# Reshaping a minibinder for a Limosilactobacillus DUF6978 protein

The starting design is a 73-residue minibinder with a short N-terminal loop and two helices, set against a DUF6978 family protein from Limosilactobacillus.

Starting design: MSFGASLYKLVLFAFLLYDARQLKLAKEKLREAEESGSSSGEETEELRREVKRKRREYEEAFEEFMKALEASQ

Target: MDINNLNENEVRTLIEAEKNLTNELEYQEIVNQIQQTLILSSHTYRTSVEDEKRKIIYQFQVHSTPIATRFSVGLMFIDNRIHLIRLDFGDDLRHTNNYGTDNEIVVLGSHAHVYSPAGKYISKNVIPISSIEEFKNIKR

A model of the two together, with the target as the first chain:
Amino acid sequence: MDINNLNENEVRTLIEAEKNLTNELEYQEIVNQIQQTLILSSHTYRTSVEDEKRKIIYQFQVHSTPIATRFSVGLMFIDNRIHLIRLDFGDDLRHTNNYGTDNEIVVLGSHAHVYSPAGKYISKNVIPISSIEEFKNIKR
Amino acid sequence: MSFGASLYKLVLFAFLLYDARQLKLAKEKLREAEESGSSSGEETEELRREVKRKRREYEEAFEEFMKALEASQ
Repeated sequence: MDINNLNENEVRTLIEAEKNLTNELEYQEIVNQIQQTLILSSHTYRTSVEDEKRKIIYQFQVHSTPIATRFSVGLMFIDNRIHLIRLDFGDDLRHTNNYGTDNEIVVLGSHAHVYSPAGKYISKNVIPISSIEEFKNIKR
Repeated sequence: MSFGASLYKLVLFAFLLYDARQLKLAKEKLREAEESGSSSGEETEELRREVKRKRREYEEAFEEFMKALEASQ
């Protein structure tokens, strides 16, 4: 599998694949992780997660902004720094798909950047988070 | 479109981290208001209600994350 040139089926396979962050976390370790995050003044949490079956390592990143209703969650390939996926949460977000073309379309609100081979670091086009079954009814 | 349980668990963990920080911030605002004495009693009571709301949100996020984690094991 070439992470520089994934097709749609490979992207879906990687998104669905189990990633080892939470497989062995017990209550106390989860509390410890939360407390470590709260001690830091940074608005960004970063850790490595691994797809063990494929030996692919991601940086898992949670970033919040001073605007209380906006934050993002991302998985980025460590090896090439391209995002597999990034979810941006915020009711007031606005993103233009196909920017600079005759087919510009604005996506309002929370959205996801899903890997595309044309994207350099992150896909330029997004889908609404409401189009993803697991997040259809999410309150954020 | 479905992206599976692995991504869902990670996003729930992200919400949990976010809600924990929001609870911490609400508690800090309340402490500052109580120590300074510059806030009215009604403003302080509103801050207490906000802490209670944020605690409930954090507890719910924790429960949802644990549920998703246990379902995948």

The binder's loop hydrogen-bonds to target Ser131, Glu133 and Glu134. Its first helix lays nonpolar side chains across the target's strands, including Phe60, Val62, Phe71 and Ile85, while its second helix meets target Tyr27, Ile30 and Ile34.

Each trial mutates the incumbent, the best design so far. Every structure and outcome here is computed, and none comes from a laboratory measurement.

## Trial 1: S6K

Is it true that S6K would leave binding unaffected?

Prediction: Yes, essentially unaffected. Binder Ser6, early in the first helix, rests against target Glu18 and hydrogen-bonds to the Lys19 backbone. Lysine keeps the Glu18 contact and bonds to target Asn20 instead, apparently an even trade. The starting design remains the incumbent.

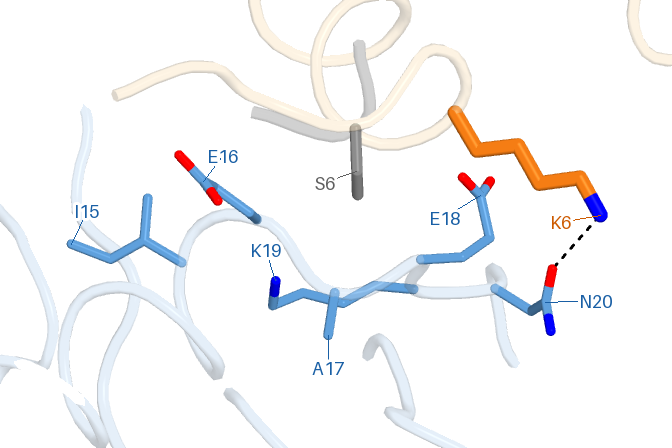
S6K beside target Glu18, Lys19 and Asn20, with the old side chain gray, the new one orange and target residues blue. Throughout, dashed lines are the polar contacts of just the one model drawn; the text follows the consensus of the predictions, so the two can differ.

## Trial 2: L69G

True or false: compared with the incumbent, L69G changes binding very little.

Prediction: True. Binder Leu69, in the second helix, only grazes target Leu25 and Ile30. Glycine makes no lasting contact, but there seems little to lose.

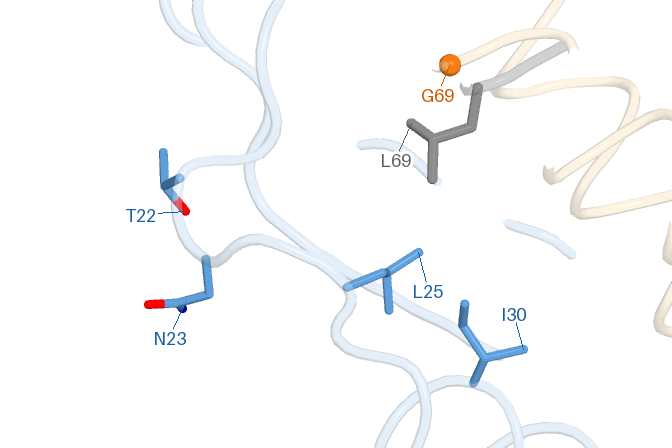
L69G near target Leu25 and Ile30.

## Trial 3: F15W, R21K, K24D and A61G

Do F15W, R21K, K24D and A61G together do anything to binding?

Prediction: Not really, the set is neutral. Binder Trp15 covers the same target residues as phenylalanine: Phe71, Phe89, Ile138 and Arg140. Binder Lys21 keeps a hydrogen bond to the target's Leu40 backbone but loses one to Thr37. Binder Asp24 touches target Leu38 without the former hydrogen bond, and Gly61 gives up a marginal contact. The preserved aromatic packing may explain the tolerance.

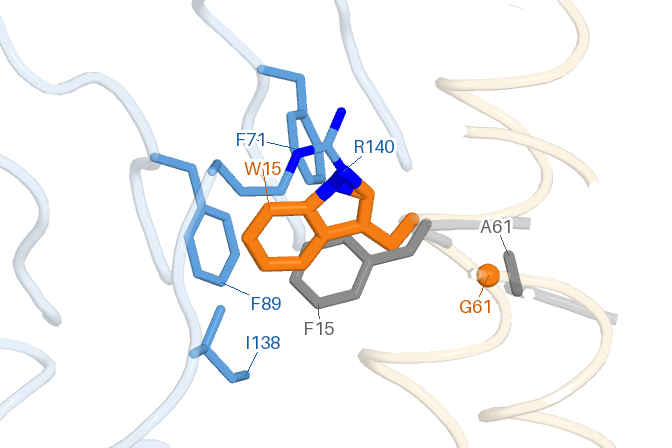
F15W and A61G with target Phe71, Phe89, Ile138 and Arg140.

## Trial 4: S2R

Is it true that S2R would leave binding unaffected?

Prediction: No, binding would rise. In the binder's loop, Ser2 hydrogen-bonds to target Glu134, whereas arginine lies against Glu133. A positive side chain plausibly suits this acidic stretch, although no salt bridge appears. The S2R design becomes the incumbent.

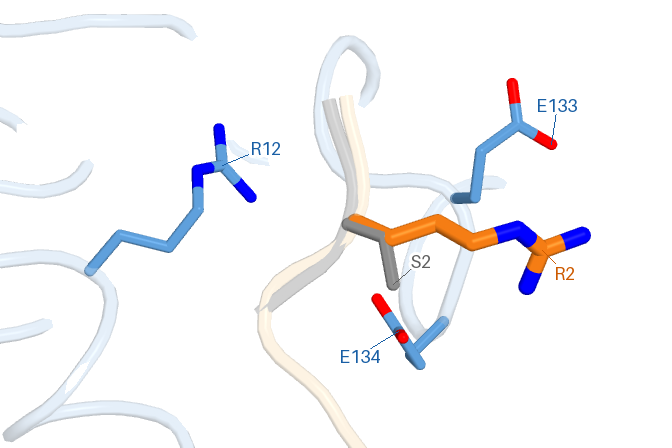
S2R with target Arg12, Glu133 and Glu134.

## Trial 5: F3Q

True or false: compared with the incumbent, F3Q changes binding very little.

Prediction: False; binding deteriorates sharply. Binder Phe3 nestles against target Ile85 and Ile132 while its backbone bonds to Glu134. Glutamine merely brushes target Asn20, the binder shifts, and its Met1 and Gly4 lose their backbone hydrogen bonds. A polar amide seems unable to hold the loop on this greasy patch.

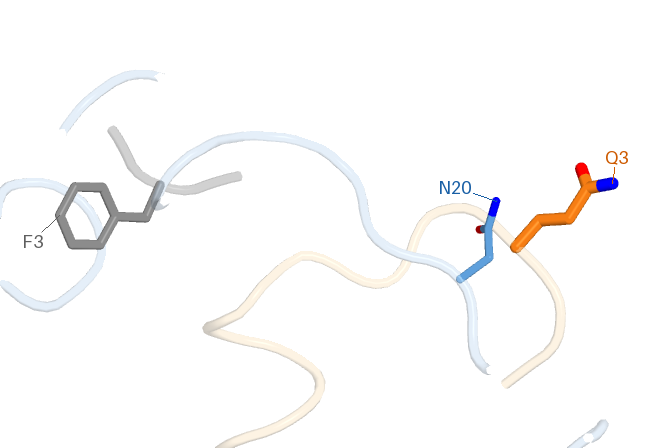
F3Q near target Asn20, with the old binder laid onto the new pose.

## Trial 6: L7V

Does L7V do anything to binding at all?

Prediction: Yes, it weakens it. Binder Leu7 reaches from the first helix to target Leu75 and Ile85. Valine meets target Lys19 instead, in a shifted pose that costs the loop several contacts. Both side chains are nonpolar, so valine's shorter reach or poorer fit to a helix may be responsible.

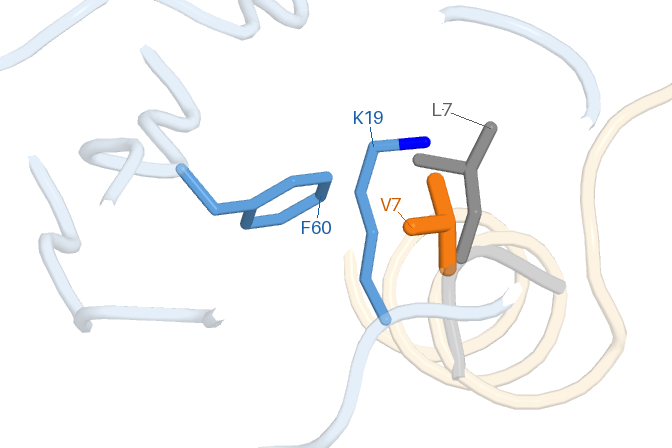
L7V with target Lys19 and Phe60, the old binder overlaid on the new pose.

## Trial 7: F3L

Is it true that F3L would leave binding unaffected?

Prediction: Yes, essentially unaffected. Binder Leu3 gives up target Ile85 but sits against Ile132, Glu134 and Phe135, keeping the backbone bond to Glu134. Set beside F3Q, this suggests that nonpolar bulk matters more here than the ring itself. The incumbent keeps Phe3.

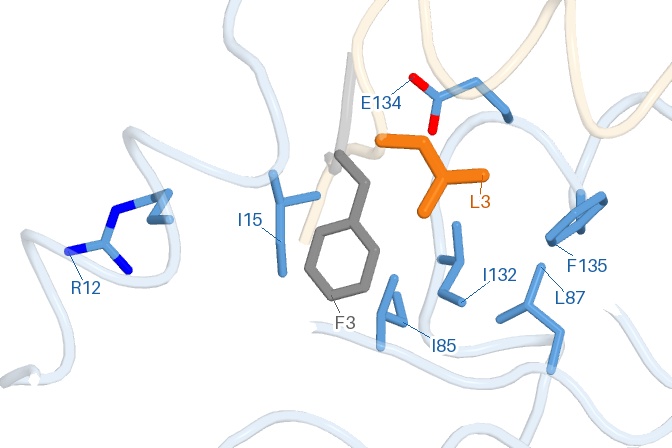
F3L among target Ile85, Ile132, Glu134 and Phe135.

## Trial 8: F3M, L7Y, K9D and F62R

True or false: combining F3M, L7Y, K9D and F62R changes binding very little.

Prediction: False; binding deteriorates greatly. The pose shifts, and binder Met3, Asp9 and Arg62 find no stable partners. Previously Phe3 held target Ile85 and Ile132, Lys9 skimmed target Tyr27, and Phe62 met target Val31 and Gln35. Binder Tyr7 keeps target Leu75 but trades Ile85 for Phe60. Lost nonpolar packing is a likely cause, though no single mutation can be blamed.

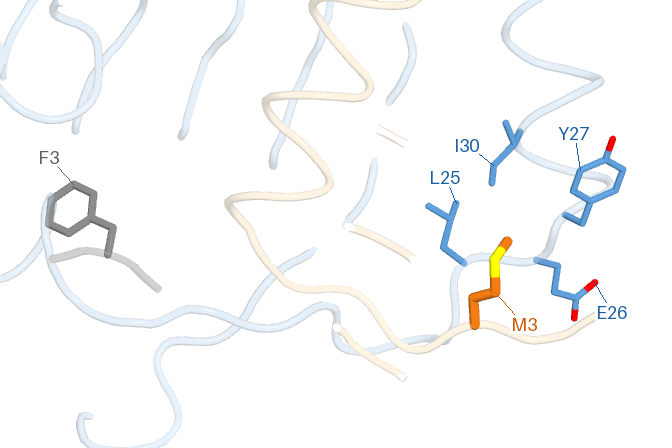
F3M with target Leu25, Glu26, Tyr27 and Ile30, the old binder laid onto the new pose.

## Trial 9: F3M, A14I, Y58V and F65W

Do F3M, A14I, Y58V and F65W do anything to binding?

Prediction: Yes, together they weaken it. This time binder Met3 stays on target Ile132, and Ile14 adds target Phe60 and Phe71 to alanine's contacts. However, the pose shifts, and second-helix positions 58 and 65 let go of the target helix spanning Tyr27 to Gln35. Either extra bulk at position 14 or the second-helix changes could underlie the movement.

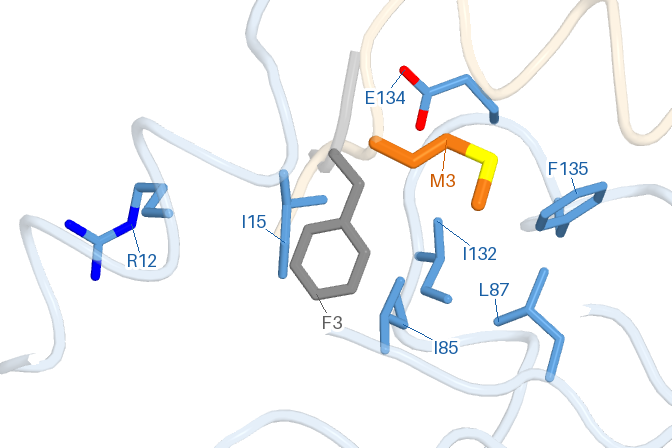
F3M among target Ile85, Ile132, Glu134 and Phe135.

## Trial 10: K24T

Is it true that K24T would leave binding unaffected?

Prediction: Yes, essentially unaffected. Binder Lys24, farther along the first helix, skims target Leu40 and Ser41. Threonine gains a hydrogen bond to the target's Leu38 backbone, but at the interface edge this may be worth little more than a bond to water.

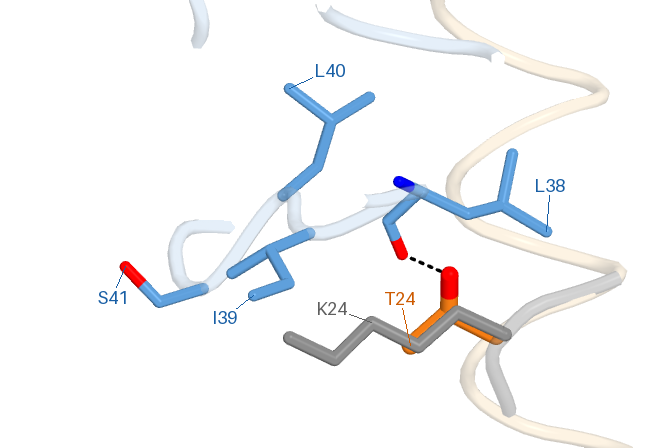
K24T beside target Leu38, Ile39, Leu40 and Ser41.

## Trial 11: L7F, L10E, Y18F and L69K

True or false: combining L7F, L10E, Y18F and L69K changes binding very little.

Prediction: False; binding falls steeply. Binder Phe7 retains leucine's partners. Binder Glu10 bonds to target Tyr27 but puts a charge against Phe60, where leucine had been. Binder Phe18 lacks the hydroxyl that bonded to the target's Thr69 backbone, and Lys69 loses target Tyr27. Burying a carboxylate is a plausible penalty, but the mutations are not tested separately.

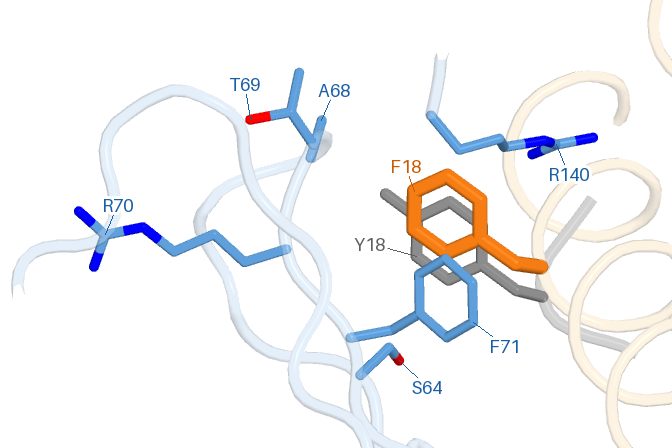
Y18F with target Ser64, Ala68, Thr69 and Phe71.

## Trial 12: R21V

Does R21V do anything to binding at all?

Prediction: Not really, it's neutral. Binder Arg21, in the first helix, hydrogen-bonds to the backbone of target Leu40, Ser41 and Ser42. Valine simply leans on Leu40. Those bonds may only just repay the cost of immobilizing a long, well-hydrated side chain.

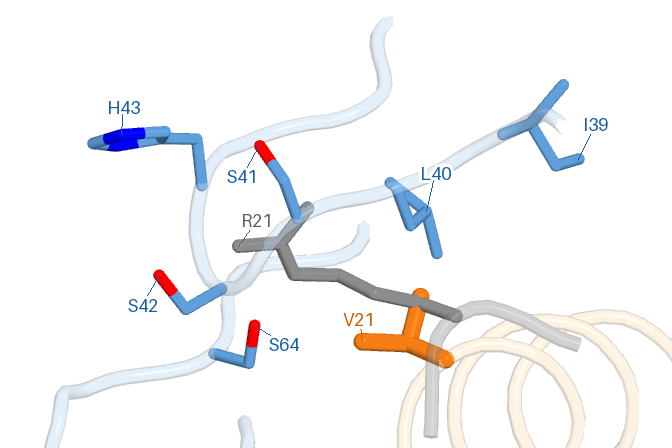
R21V beside target Leu40, Ser41, Ser42 and His43.

## Trial 13: D19Y

Is it true that D19Y would leave binding unaffected?

Prediction: Yes, essentially unaffected. Binder Asp19, also in the first helix, forms a salt bridge with target Arg140, which tyrosine hardly reaches. The charge pair appears dispensable, perhaps because water screens it.

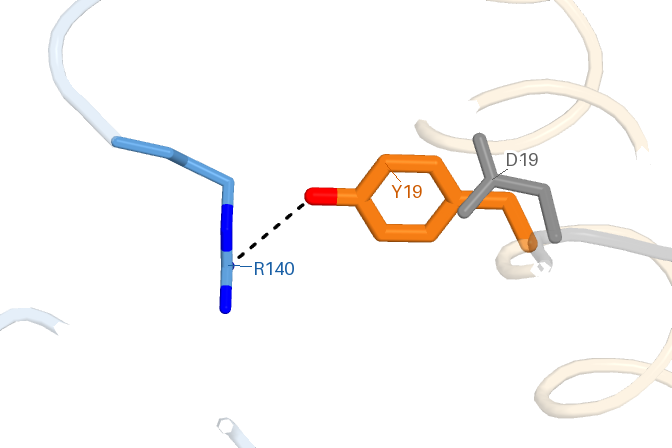
D19Y beside target Arg140.

## Trial 14: L17Y

True or false: compared with the incumbent, L17Y changes binding very little.

Prediction: True. Binder Leu17 lies among target Ile34, Leu40 and Tyr45. Tyrosine keeps the latter two and bonds to the backbone of target Ile39 and Ser42. Packing lost earlier in the same helix, at binder Leu7, Leu10 and Phe13, may offset these gains. The incumbent still carries only S2R.

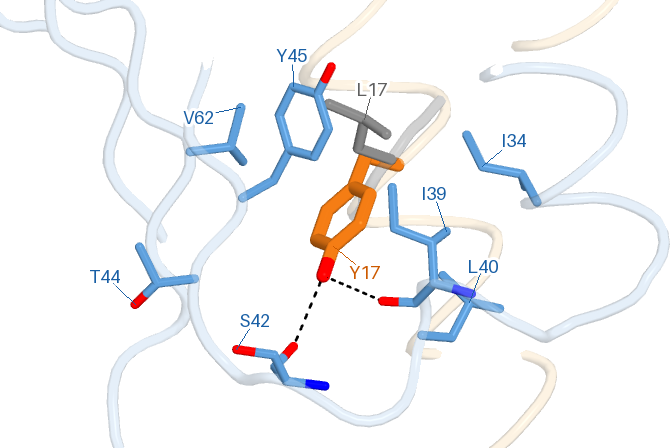
L17Y among target Ile34, Ile39, Leu40, Ser42 and Tyr45.

## Trial 15: A14G, F15M, Y18H and A20L

Do A14G, F15M, Y18H and A20L do anything to binding?

Prediction: Yes, together they strengthen it. Binder Gly14 loosens alanine's contact with target Val62 and Val73. Binder Met15 keeps target Phe71, Phe89 and Arg140 while releasing Ile138. Binder His18 stays against target Phe71 and hydrogen-bonds to Ser64 and the Ala68 backbone, replacing tyrosine's bond to Thr69. Binder Leu20 settles on target Ile34, which alanine scarcely reached.

Slimmer side chains facing the strands and a larger one facing the target helix may seat the first helix better, but the credit belongs to the set. All four join S2R in the new incumbent.

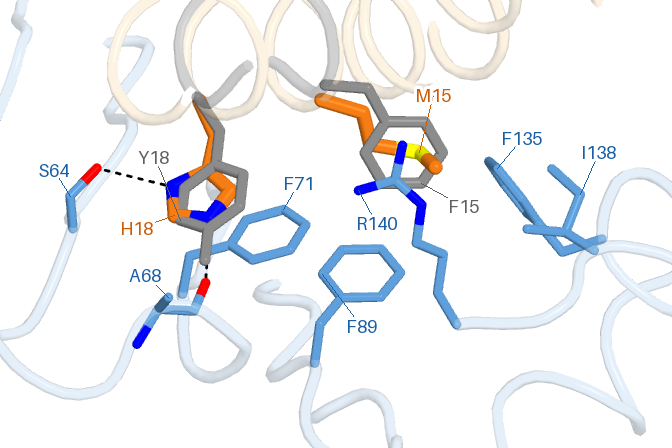
F15M and Y18H with target Ser64, Ala68, Phe71, Phe89 and Arg140.

## Trial 16: F3L, S6T, Y8F and M15D

Is it true that F3L, S6T, Y8F and M15D would leave binding unaffected?

Prediction: No, binding would drop. Binder Leu3 keeps target Ile132 but loses Ile15, Ile85, Leu87 and Phe135. Binder Thr6 preserves the bond to target Lys19, and Phe8 trades target Phe135 for Ile138. Binder Asp15 retains only target Phe71. Since F3L was tolerated earlier, charge beside the aromatic patch is a reasonable suspect, though the incumbent has changed since then.

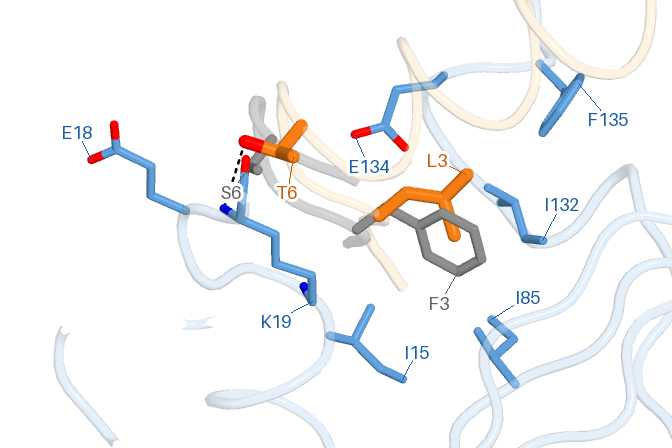
F3L and S6T with target Ile15, Lys19, Ile85, Ile132 and Glu134.

## Trial 17: F3Y, L7R, L25F and K54P

True or false: combining F3Y, L7R, L25F and K54P changes binding very little.

Prediction: False; binding deteriorates severely. In a shifted pose, binder Tyr3 leaves phenylalanine's pocket, and Arg7 loses leucine's hold on target Ile15, Leu75 and Ile85. Binder Phe25 slips off target Leu38, while Pro54 drops a faint contact and may distort the second helix. Polar groups at positions 3 and 7 probably suit their nonpolar site poorly, though neither is isolated here.

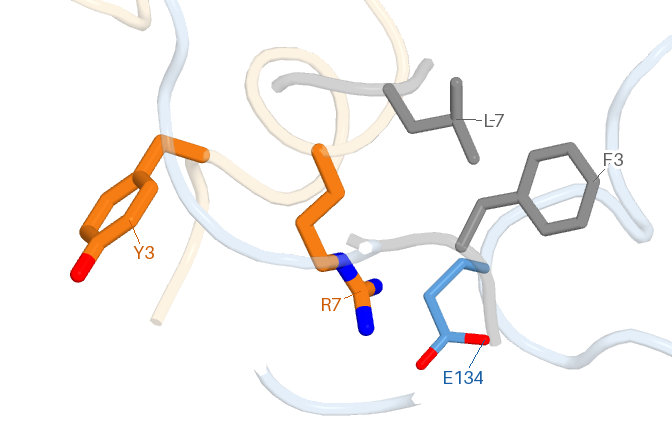
F3Y and L7R near target Glu134, with the old binder overlaid on the new pose.

## Trial 18: G4D, L12F, M15H and L25E

Do G4D, L12F, M15H and L25E do anything to binding?

Prediction: Yes, they weaken it greatly. Binder Asp4 touches target Glu16 and loses glycine's backbone bond to Glu134, while Glu25 leaves target Leu38. Binder Phe12 gains packing with target Phe135, and His15 bonds to target Arg140 but releases Phe89. Repulsion between Asp4 and the target's glutamates is one possible contributor.

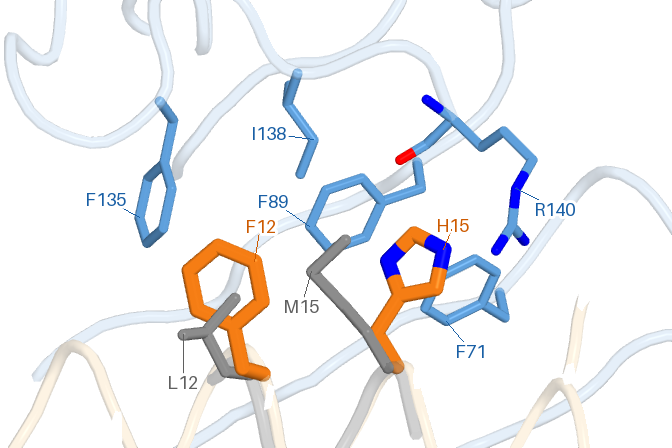
M15H and L12F with target Phe71, Phe89, Phe135 and Arg140.

## Trial 19: G4K

Is it true that G4K would leave binding unaffected?

Prediction: No, binding would drop. Binder Lys4 loses the backbone bond to target Glu134 and only brushes Glu18, Lys19 and Asn20. The pose shifts, and binder Met1 loses its backbone pairing. The Glu134 bond disappears with either charge at position 4, suggesting that the loop needs glycine's small size or flexibility.

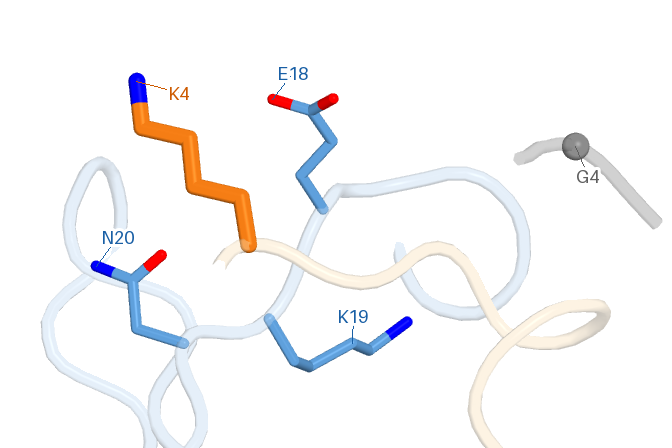
G4K near target Glu18, Lys19 and Asn20, with the old binder laid onto the new pose.

## The final design

The best design is the incumbent from trial 15, carrying S2R, A14G, F15M, Y18H and A20L. It is predicted to bind far better than the start, and its interface is modelled with confidence.

Final design: MRFGASLYKLVLFGMLLHDLRQLKLAKEKLREAEESGSSSGEETEELRREVKRKRREYEEAFEEFMKALEASQ

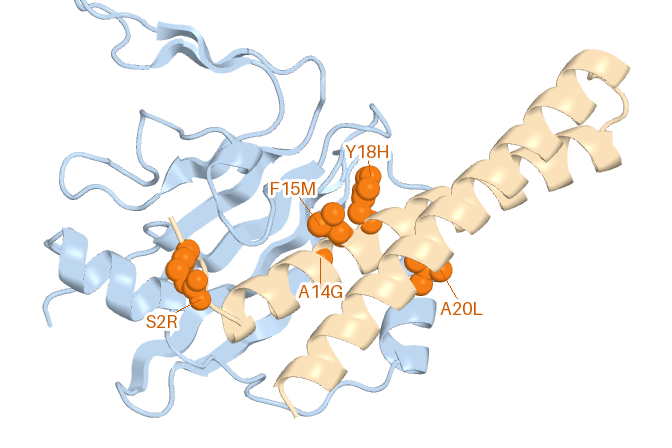
The final complex, with the target pale blue, the binder pale orange and side chains that differ from the start as orange spheres.

## What this target wants from a binder

The predictions favor a binder loop whose backbone bonds to target Ser131, Glu133 and Glu134, with arginine at position 2 and glycine at 4. Binder position 3 calls for a bulky nonpolar side chain near target Ile132: phenylalanine, or leucine in at least one setting. Leucine is favored at position 7, reaching target Leu75 and Ile85.

Along the first helix, the favored design keeps Leu10 and Val11 against the target's nonpolar strands and combines Gly14, Met15, His18 and Leu20. Binder positions 6, 17, 19, 21, 24 and 69 each tolerate the single substitution tried, and extra hydrogen bonds at 17 and 24 bring no predicted gain.

The predictions most directly disfavor glutamine at binder position 3, valine at 7 and lysine at 4, all of which disturb the loop. Less certainly, because the evidence comes from combined mutations, they argue against charges at binder positions 7, 10 and 15, where the target offers a largely nonpolar surface.